# Reading an antibody interface with LytR

An asparagine on a loop, just past a tryptophan and a phenylalanine, marks this site on the HTH LytTR-type domain of LytR, a transcriptional regulatory protein from Staphylococcus aureus. The binder is an antibody Fv. All structures and binding outcomes here are computer predictions, not measurements.

Target sequence: LPVEIDDKIHMLKQQNIIGIGTHNGITTIHTTNHKYETTEPLNRYEKRLNPTYFIRIHRSYIINTKHIKEVQQWFNYTYMVILTNGVKMQVGRSFMKDFKASIGL

Starting design: VH: QVQLVQSGAEVKKPGASVKVSCKAFGYTLDHSTVHWVRQAPGQGLEWVGWIIFDEGDTNYAQKFQGRVTMTRDTSISTAYMELSRLRSDDTAVYYCARRDIMNMKDIIWGQGTMVTVSS VL: DIQMTQSPSSVSASVGDRVTIACRASESVYNLLNWYQQRPGKAPQLLIYAATSLQSGVPSRFSGSGSGTDFTLTINSLQPEDFATYYCQQIYGDPNTFGGGTKLEIK

Predicted complex (target, then binder):
Amino acid sequence: LPVEIDDKIHMLKQQNIIGIGTHNGITTIHTTNHKYETTEPLNRYEKRLNPTYFIRIHRSYIINTKHIKEVQQWFNYTYMVILTNGVKMQVGRSFMKDFKASIGL
Amino acid sequence: QVQLVQSGAEVKKPGASVKVSCKAFGYTLDHSTVHWVRQAPGQGLEWVGWIIFDEGDTNYAQKFQGRVTMTRDTSISTAYMELSRLRSDDTAVYYCARRDIMNMKDIIWGQGTMVTVSS
Amino acid sequence: DIQMTQSPSSVSASVGDRVTIACRASESVYNLLNWYQQRPGKAPQLLIYAATSLQSGVPSRFSGSGSGTDFTLTINSLQPEDFATYYCQQIYGDPNTFGGGTKLEIK
């Protein structure tokens, strides 16, 4: 996965990507050893990631299903996903059906 | 600092509508839900509904279905609640509250808007 | 709708007393329960989140316990400023229903 930061292109191995979140125009890519911040929209990374392992779970979140640590009940009949790095991401209400199917719930 | 400011008190006649605004200052409403809660004089808190600020999706308590509409304007960080076909038992203080989607302790309440319905 | 039953509806107590307020959900809400304090003419203020966690700035004489369907707010050694109305709210289900409230009055 190519990621441009400060006019340099970082080649990230997808297996090391834990999840991707966006907040206030900043997209954060969480990896096993470092996090990267970009201004590119989440949709751009969604198109480049292997759909066998990566799923969109929220308007703001993409996760690597191999890095799910725990799934908990959350606000208003949703789930919270806790990733292997401790980061928490909500499954959006409209993503619940596809999320459950993808992880066998 | 960070606050939600609601529109001023309103006096309405039965059958009218009211639209209450809730504007964020020093804070964005992205990644949050805005809840509306009312309290009749001397009574407890009653949940009216919520709006997902980013998406505009809503859900209303069954009691208010068909009479309430919640909207937002993301460009001015403002949420709205409109209640139609008012009756005297709609007399209450109406609060907005912003809750973060992930941080349970991150909740901000507006000051409340008194809506009085009298003939 | 998830029903929240709060008891007692009112209590008279003296400064220094220990007060316990109960909240029961009609089905499990996990730990997704808040406690609020409301003074007359003011918006509610969050005291306890996630059933047991104390909000910043809330005195340690307040505590919450329970999970699932049965929850308790405890106030140890009441102070004059604690005379207010208290509400639980579940935030797991849709709608996010409140308990009926407990008015805490000075004896």
């Amino acid at each position: 996965l190519p990621v441009e930061i400060d006019d340099k292109i970082h080649m990230l191995k997808q297996q090391n990507i834990i999840g991707i979140g966006t907040h206030n125009g900043i997209t954060t890519i969480h990896t096993t050893n470092h996090k990267y911040e970009t201004t590119e929209p989440l949709n751009r990374y969604e198109k480049r990631l292997n759909p066998t392992y990566f799923i969109r779970i929220h308007r703001s979140y993409i996760i690597n299903t191999k890095h799910i640590k725990e799934v908990q009940q959350w606000f208003n009949y949703t789930y919270m996903v806790i990733l292997t790095n401790g980061v928490k991401m909500q499954v959006g209400r409209s993503f619940m059906k596809d999320f459950k199917a993808s992880i066998g719930l | 600092q960070v606050q939600l400011v609601q529109s001023g008190a309103e006096v309405k006649k039965p059958g009218a509508s009211v639209k209450v605004s809730c504007k964020a200052f020093g804070y964005t409403l992205d990644h949050s839900t805005v809840h509306w809660v009312r309290q009749a004089p001397g009574q407890g808190l009653e949940w009216v509904g919520w709006i997902i600020f980013d998406e505009g999706d809503t859900n209303y308590a069954q009691k208010f279905q068909g009479r309430v509409t919640m909207t937002r304007d993301t460009s001015i960080s403002t949420a709205y609640m409109e209640l139609s076909r008012l009756r005297s038992d709609d007399t209450a203080v109406y609060y907005c509250a912003r809750r973060d989607i992930m941080n349970m302790k991150d909740i901000i309440w507006g000051q409340g808007t008194m809506v009085t319905v009298s003939s | 709708d998830i029903q929240m039953t709060q008891s007692p509806s009112s209590v008279s107590a003296s400064v220094g007393d220990r007060v316990t307020i109960a909240c029961r959900a009609s089905e499990s809400v996990y730990n997704l329960l808040n406690w609020y304090q409301q003074r007359p003419g003011k918006a509610p203020q969050l005291l306890i989140y996630a059933a047991t966690s104390l909000q910043s700035g809330v005195p340690s004489r307040f505590s919450g316990s329970g999970s699932g369907t049965d929850f308790t707010l405890t106030i140890n050694s009441l102070q004059p400023e604690d005379f207010a109305t208290y509400y639980c709210q579940q935030i797991y289900g849709d709608p996010n229903t409140f308990g009926g409230g407990t008015k805490l009055e000075i004896k």

Numbering runs sequentially along each chain. Binder residues are marked heavy or light, and all others belong to the target. Each candidate is built from and compared with the working design, the best one so far.

## 1. Heavy 99 and light 94

Heavy R99 rests on F75, while light D94 hydrogen-bonds to N76, touches Y77 and forms a salt bridge with R93. What follows from swapping heavy R to Y at position 99 and light D to I at position 94?

The candidate ranks slightly lower and is set aside. Heavy Y99 has no steady contact, and light I94 lies against N76 and Y77 without the polar bonds. Losing those may matter, but neither swap is tested alone.

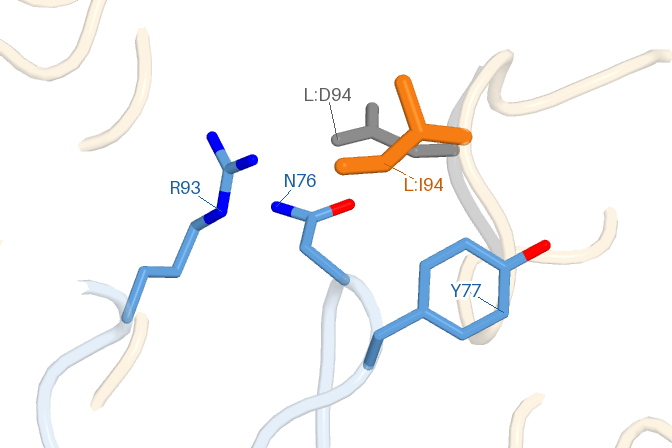
Light D to I at position 94 near N76, Y77 and R93, with the old side chain gray, the new one orange and target residues blue. Each close-up shows one of several predicted models, with close polar atoms joined by dashes; only those that persist from model to model count as bonds in the text.

## 2. Heavy 31 and 55, light 91

Heavy H31 hydrogen-bonds to H23, S60 and the T22 backbone, heavy E55 grazes R59, and light I91 contacts F75 and the N76 backbone. How do heavy H to Q at position 31, heavy E to Q at position 55 and light I to F at position 91 fare together?

Predicted affinity is lower, so the working design stands. Heavy Q31 keeps only H23, heavy Q55 leans on R59, and light F91 retains the old contacts. Light D94 also loses its bond to N76. The lost hydrogen bonds may contribute.

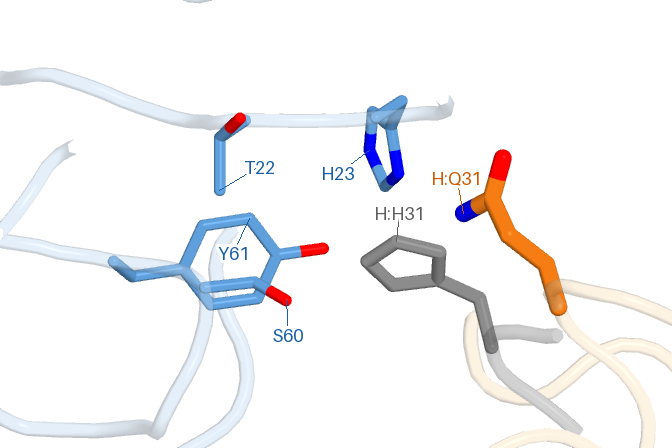
Heavy H to Q at position 31, with T22, H23, S60 and Y61.

## 3. Heavy 50

Heavy W50 lies against R93. What does heavy W to Q at position 50 do?

The swap is predicted to be tolerated, with about the same rank, and is not kept. Heavy Q50 hydrogen-bonds to N76 as light N96 stops doing so, and heavy N59 takes over against R93. These exchanges plausibly cancel.

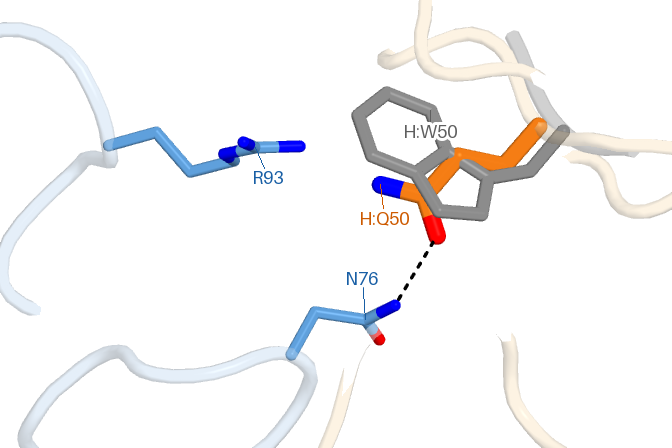
Heavy W to Q at position 50, with N76 and R93.

## 4. Heavy 101 and 103

Heavy I101 bonds to W74 through its backbone, and heavy N103 has no steady partner. What comes of heavy I to E at position 101 with heavy N to D at position 103?

The pair comes out slightly ahead in the prediction and enters the working design. Heavy E101 keeps the backbone bond and adds a hydrogen bond to H58, which an isoleucine side chain cannot make. That may explain the gain, although heavy D103, still without steady contact, could act indirectly.

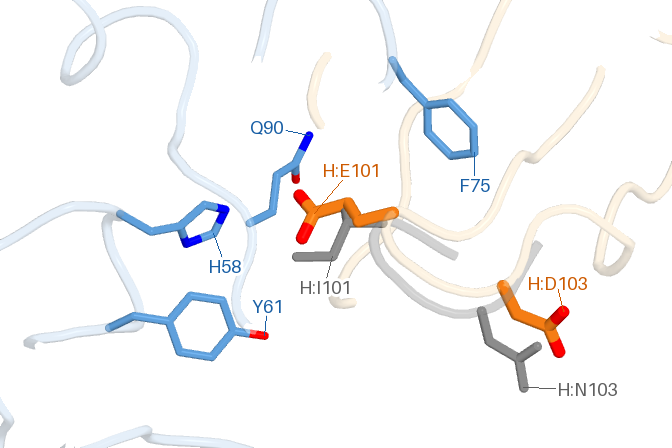
Heavy I to E at position 101 and N to D at position 103, with H58, Y61, F75 and Q90.

## 5. Heavy 99

In the working design, heavy R99 now hydrogen-bonds to N76. Does heavy R to I at position 99 change the prediction?

Predicted affinity is about the same, and the arginine stays. Heavy I99 makes no steady contact, but heavy W50 bonds to N76 and heavy I52 meets R93. These may offset the losses, which include packing on F75 and a salt bridge to R59.

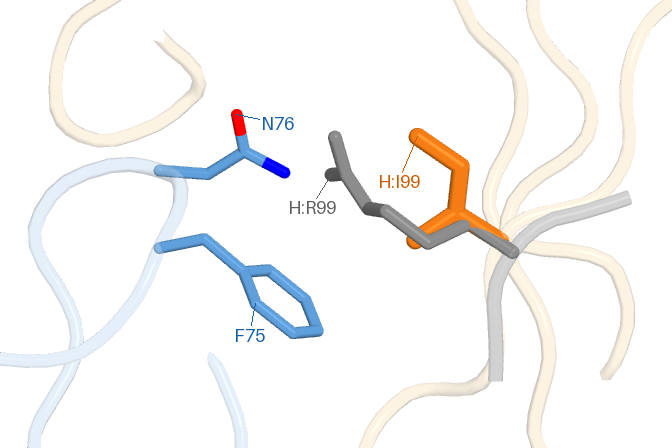
Heavy R to I at position 99, with F75 and N76.

## 6. Heavy 50, 57 and 102

Heavy W50 touches R93, heavy D57 lacks a steady partner, and heavy M102 sits against M80, K88, M89 and Q90. What happens with heavy W to Q at position 50, D to E at position 57 and M to L at position 102?

The modelled interaction gets far stronger, and all three swaps are carried forward. Heavy Q50 hydrogen-bonds to N76, the longer heavy E57 reaches R93 for a salt bridge, and heavy L102 occupies the methionine's patch. Extra acidic reach and a less flexible hydrophobic side chain may both help. Heavy Q50 alone was neutral earlier, and no single swap can take the credit.

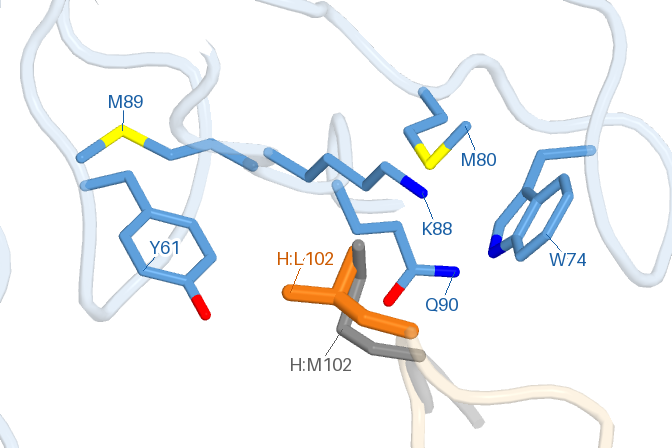
Heavy M to L at position 102, with Y61, W74, M80, K88, M89 and Q90.

## 7. Heavy 104

Heavy M104 lies against W74 and F75. Where does heavy M to P at position 104 rank?

It ranks slightly higher and joins the working design. Heavy P104 touches the same rings, so the contacts do not explain the gain. Proline may stiffen the loop in a suitable shape.

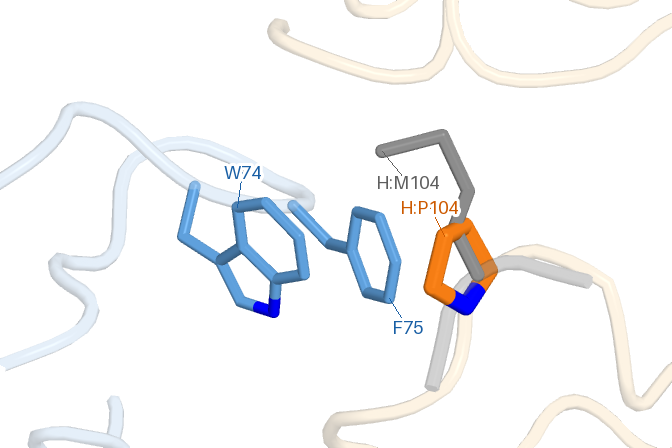
Heavy M to P at position 104, with W74 and F75.

## 8. Heavy 31

Heavy H31 bonds to the T22 backbone and rests on H23. What is the effect of heavy H to D at position 31?

The prediction hardly moves, and histidine is retained. Heavy D31 hydrogen-bonds to H23 and forms a salt bridge with R59, apparently an even trade on this polar patch.

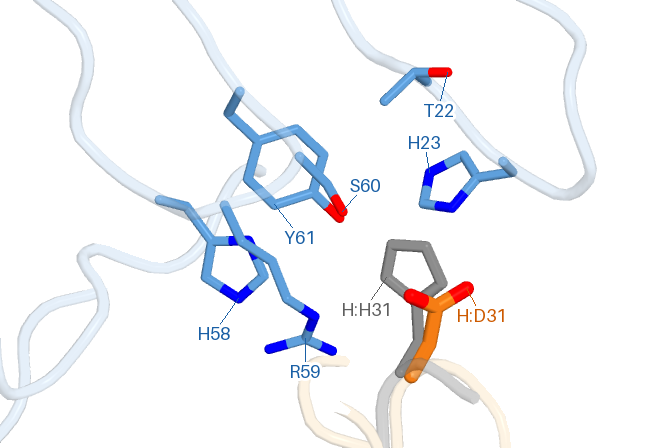
Heavy H to D at position 31, with T22, H23, R59 and their neighbours.

## 9. Heavy 101, light 91 and 93

Heavy E101 contacts H58, W74 and Q90, light I91 meets F75 and N76, and light G93 skims N76 and Y77. What results from heavy E to H at position 101, light I to L at position 91 and light G to F at position 93?

Predicted affinity is far lower, and none is kept. Heavy H101 bonds to Q90 instead of H58, and light L91 preserves the old contacts. Light F93 lies on Y77, which light D94 no longer touches, and heavy P104 loses F75. The missing H58 bond or crowding in the light loop could be responsible.

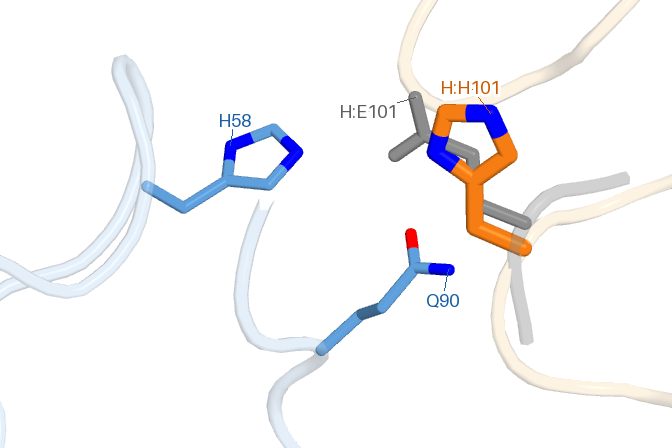
Heavy E to H at position 101, with H58 and Q90.

## 10. Light 30

Light Y30 leans against Q73. How does light Y to S at position 30 compare?

The modelled interaction gets weaker, so tyrosine stays. Light S30 scarcely reaches Q73, suggesting that the ring supplies useful surface. New heavy-chain contacts with H23 and Y61 do not make up the difference.

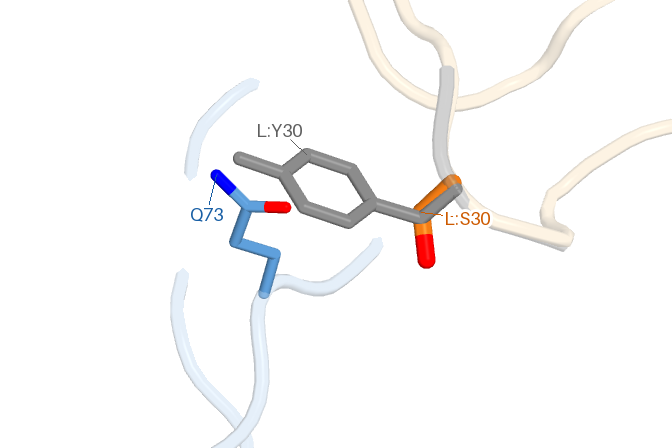
Light Y to S at position 30, with Q73.

## 11. Light 93

Light G93 only brushes N76 and Y77. What does light G to S at position 93 bring?

The candidate ranks about level and is not adopted. Light S93 settles against Y77, while heavy H31 loses its T22 bond. There seems to be room for a small side chain, with no net benefit.

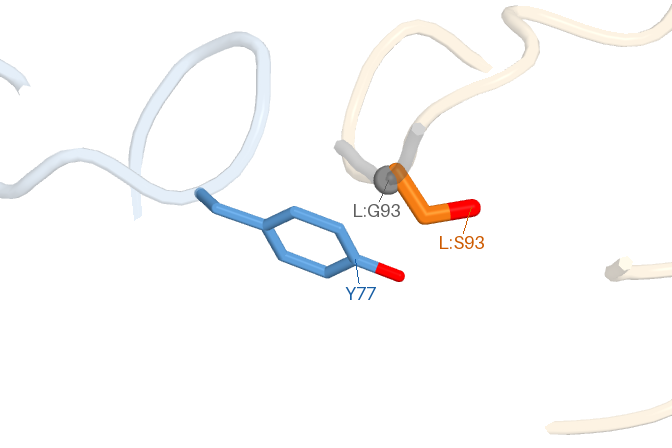
Light G to S at position 93, with Y77.

## 12. Heavy 31 and light 93

Heavy H31 engages T22 and H23, and light G93 grazes N76 and Y77. What about heavy H to T at position 31 with light G to V at position 93?

This candidate comes out far behind in the prediction and is dropped. Its placement on the target is too uncertain for contacts to be read. Branched valine might strain a loop that accepts glycine or serine, but heavy T31 could also contribute.

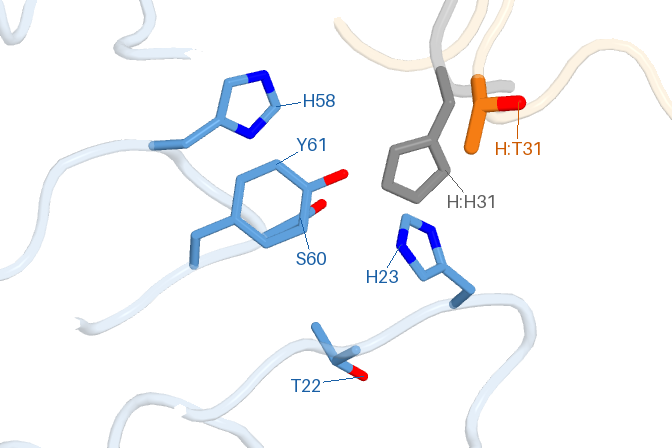
Heavy H to T at position 31, with T22, H23, H58, S60 and Y61.

## 13. Heavy 57 and light 93

Heavy E57 now only brushes R93 and S94, as light G93 does N76 and Y77. How does heavy E to D at position 57 combine with light G to S at position 93?

The combination is predicted to be damaging and is left out. Heavy D57 grazes only S94, light S93 meets Y77, and heavy P104 loses W74. Since the serine alone was tolerated, suspicion falls on the shorter acid, which may be too far from R93.

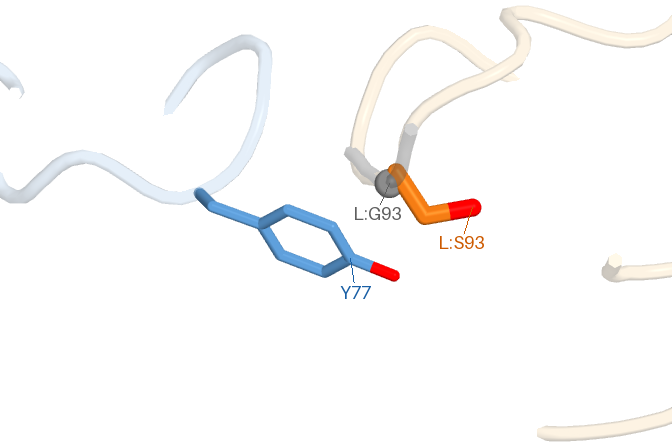
Light G to S at position 93, beside Y77.

## 14. Heavy 35 and light 32

Heavy H35 just reaches N76, and light L32 sits against W74 and F75. What follows from heavy H to L at position 35 and light L to W at position 32?

The candidate ranks far lower, leaving the working design unchanged. Heavy L35 has no steady contact, while light W32 keeps both rings and bonds to Q73. However, heavy R99 loses its bond to N76, heavy E101 its bond to W74, and heavy H31 its bond to T22. Either added bulk or the missing histidine may shift the heavy loops.

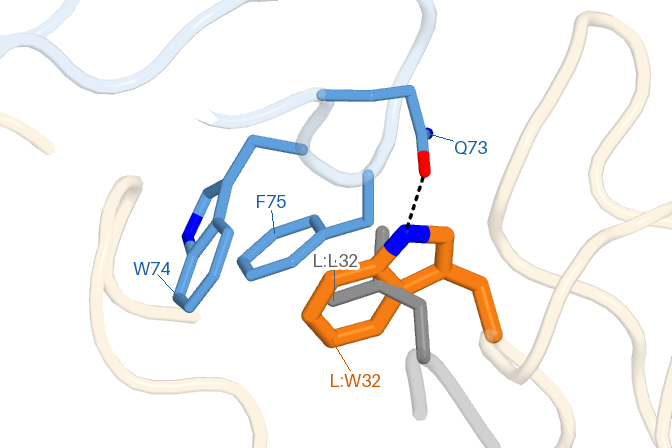
Light L to W at position 32, with Q73, W74 and F75.

## 15. Heavy 100 and 104, light 92

Heavy D100 skims F75, and heavy P104 rests on W74 and F75. Light Y92 touches Q73 and Y77 and pairs backbones with N76 and Y77. What comes of heavy D to R at position 100, heavy P to W at position 104 and light Y to W at position 92?

The modelled interaction gets far weaker, and the swaps are discarded. No reliable arrangement of the complex emerges, so contacts cannot explain the result. A reversed charge and two larger side chains may be more than these loops can accommodate.

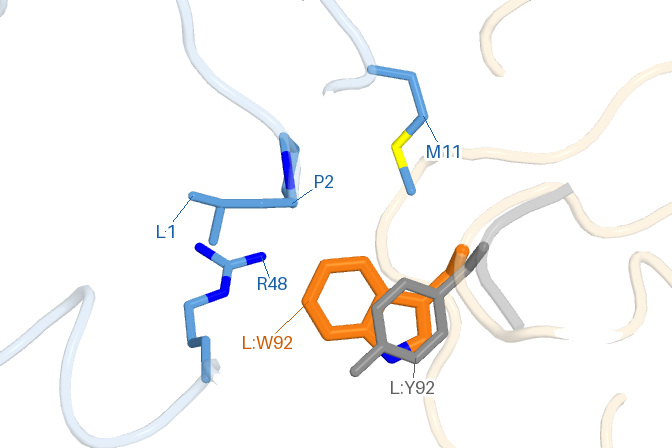
Light Y to W at position 92, with the old binder laid onto the new pose and target residues L1, P2, M11 and R48 drawn.

## What the predictions favor

The best design is candidate 7, which ranks far higher than the start and has a confidently predicted interface. Its swaps are all in the heavy chain: W to Q at position 50, D to E at 57, I to E at 101, M to L at 102, N to D at 103 and M to P at 104.

Final design: VH: QVQLVQSGAEVKKPGASVKVSCKAFGYTLDHSTVHWVRQAPGQGLEWVGQIIFDEGETNYAQKFQGRVTMTRDTSISTAYMELSRLRSDDTAVYYCARRDELDPKDIIWGQGTMVTVSS VL: DIQMTQSPSSVSASVGDRVTIACRASESVYNLLNWYQQRPGKAPQLLIYAATSLQSGVPSRFSGSGSGTDFTLTINSLQPEDFATYYCQQIYGDPNTFGGGTKLEIK

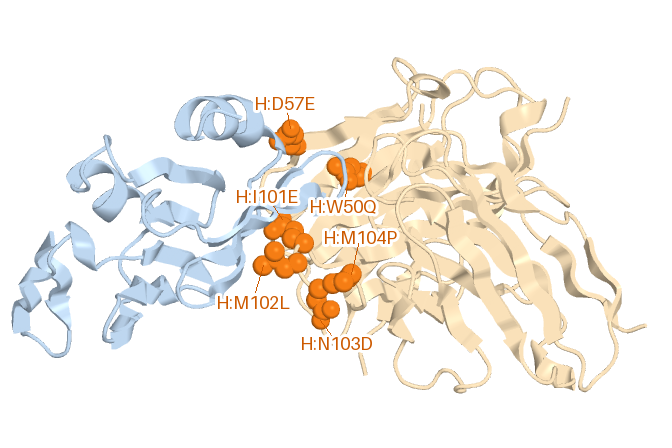
The whole final complex, with the target pale blue, the binder pale orange and side chains that differ from the start as orange spheres.

The target's stretch from Q73 to Y77 is the centre of the modelled interface. The predictions favor compact nonpolar side chains by its W74 and F75 rings, as in heavy P104, light L32 and light I91, with light Y30 and Y92 covering the flanks. N76 takes hydrogen bonds from heavy R99, light D94, light N96 and the light backbone, though the arginine is replaceable.

Around this centre, they favor leucine at heavy 102 against M80, M89 and Q90, and acids facing H58, R59 and R93: heavy E101, heavy D54 and light D94, respectively. Glutamate appears preferable to aspartate at heavy 57, although neither its salt bridge nor the heavy Q50 bond persists in the final model. Heavy 31 accepts histidine or aspartate.

The predictions argue against shrinking light Y30 to serine. With less certainty, because the swaps came in groups, they also discourage removing the acids at heavy 101 and light 94, putting bulky or branched residues at light 93, and crowding tryptophans around the target's aromatic stretch.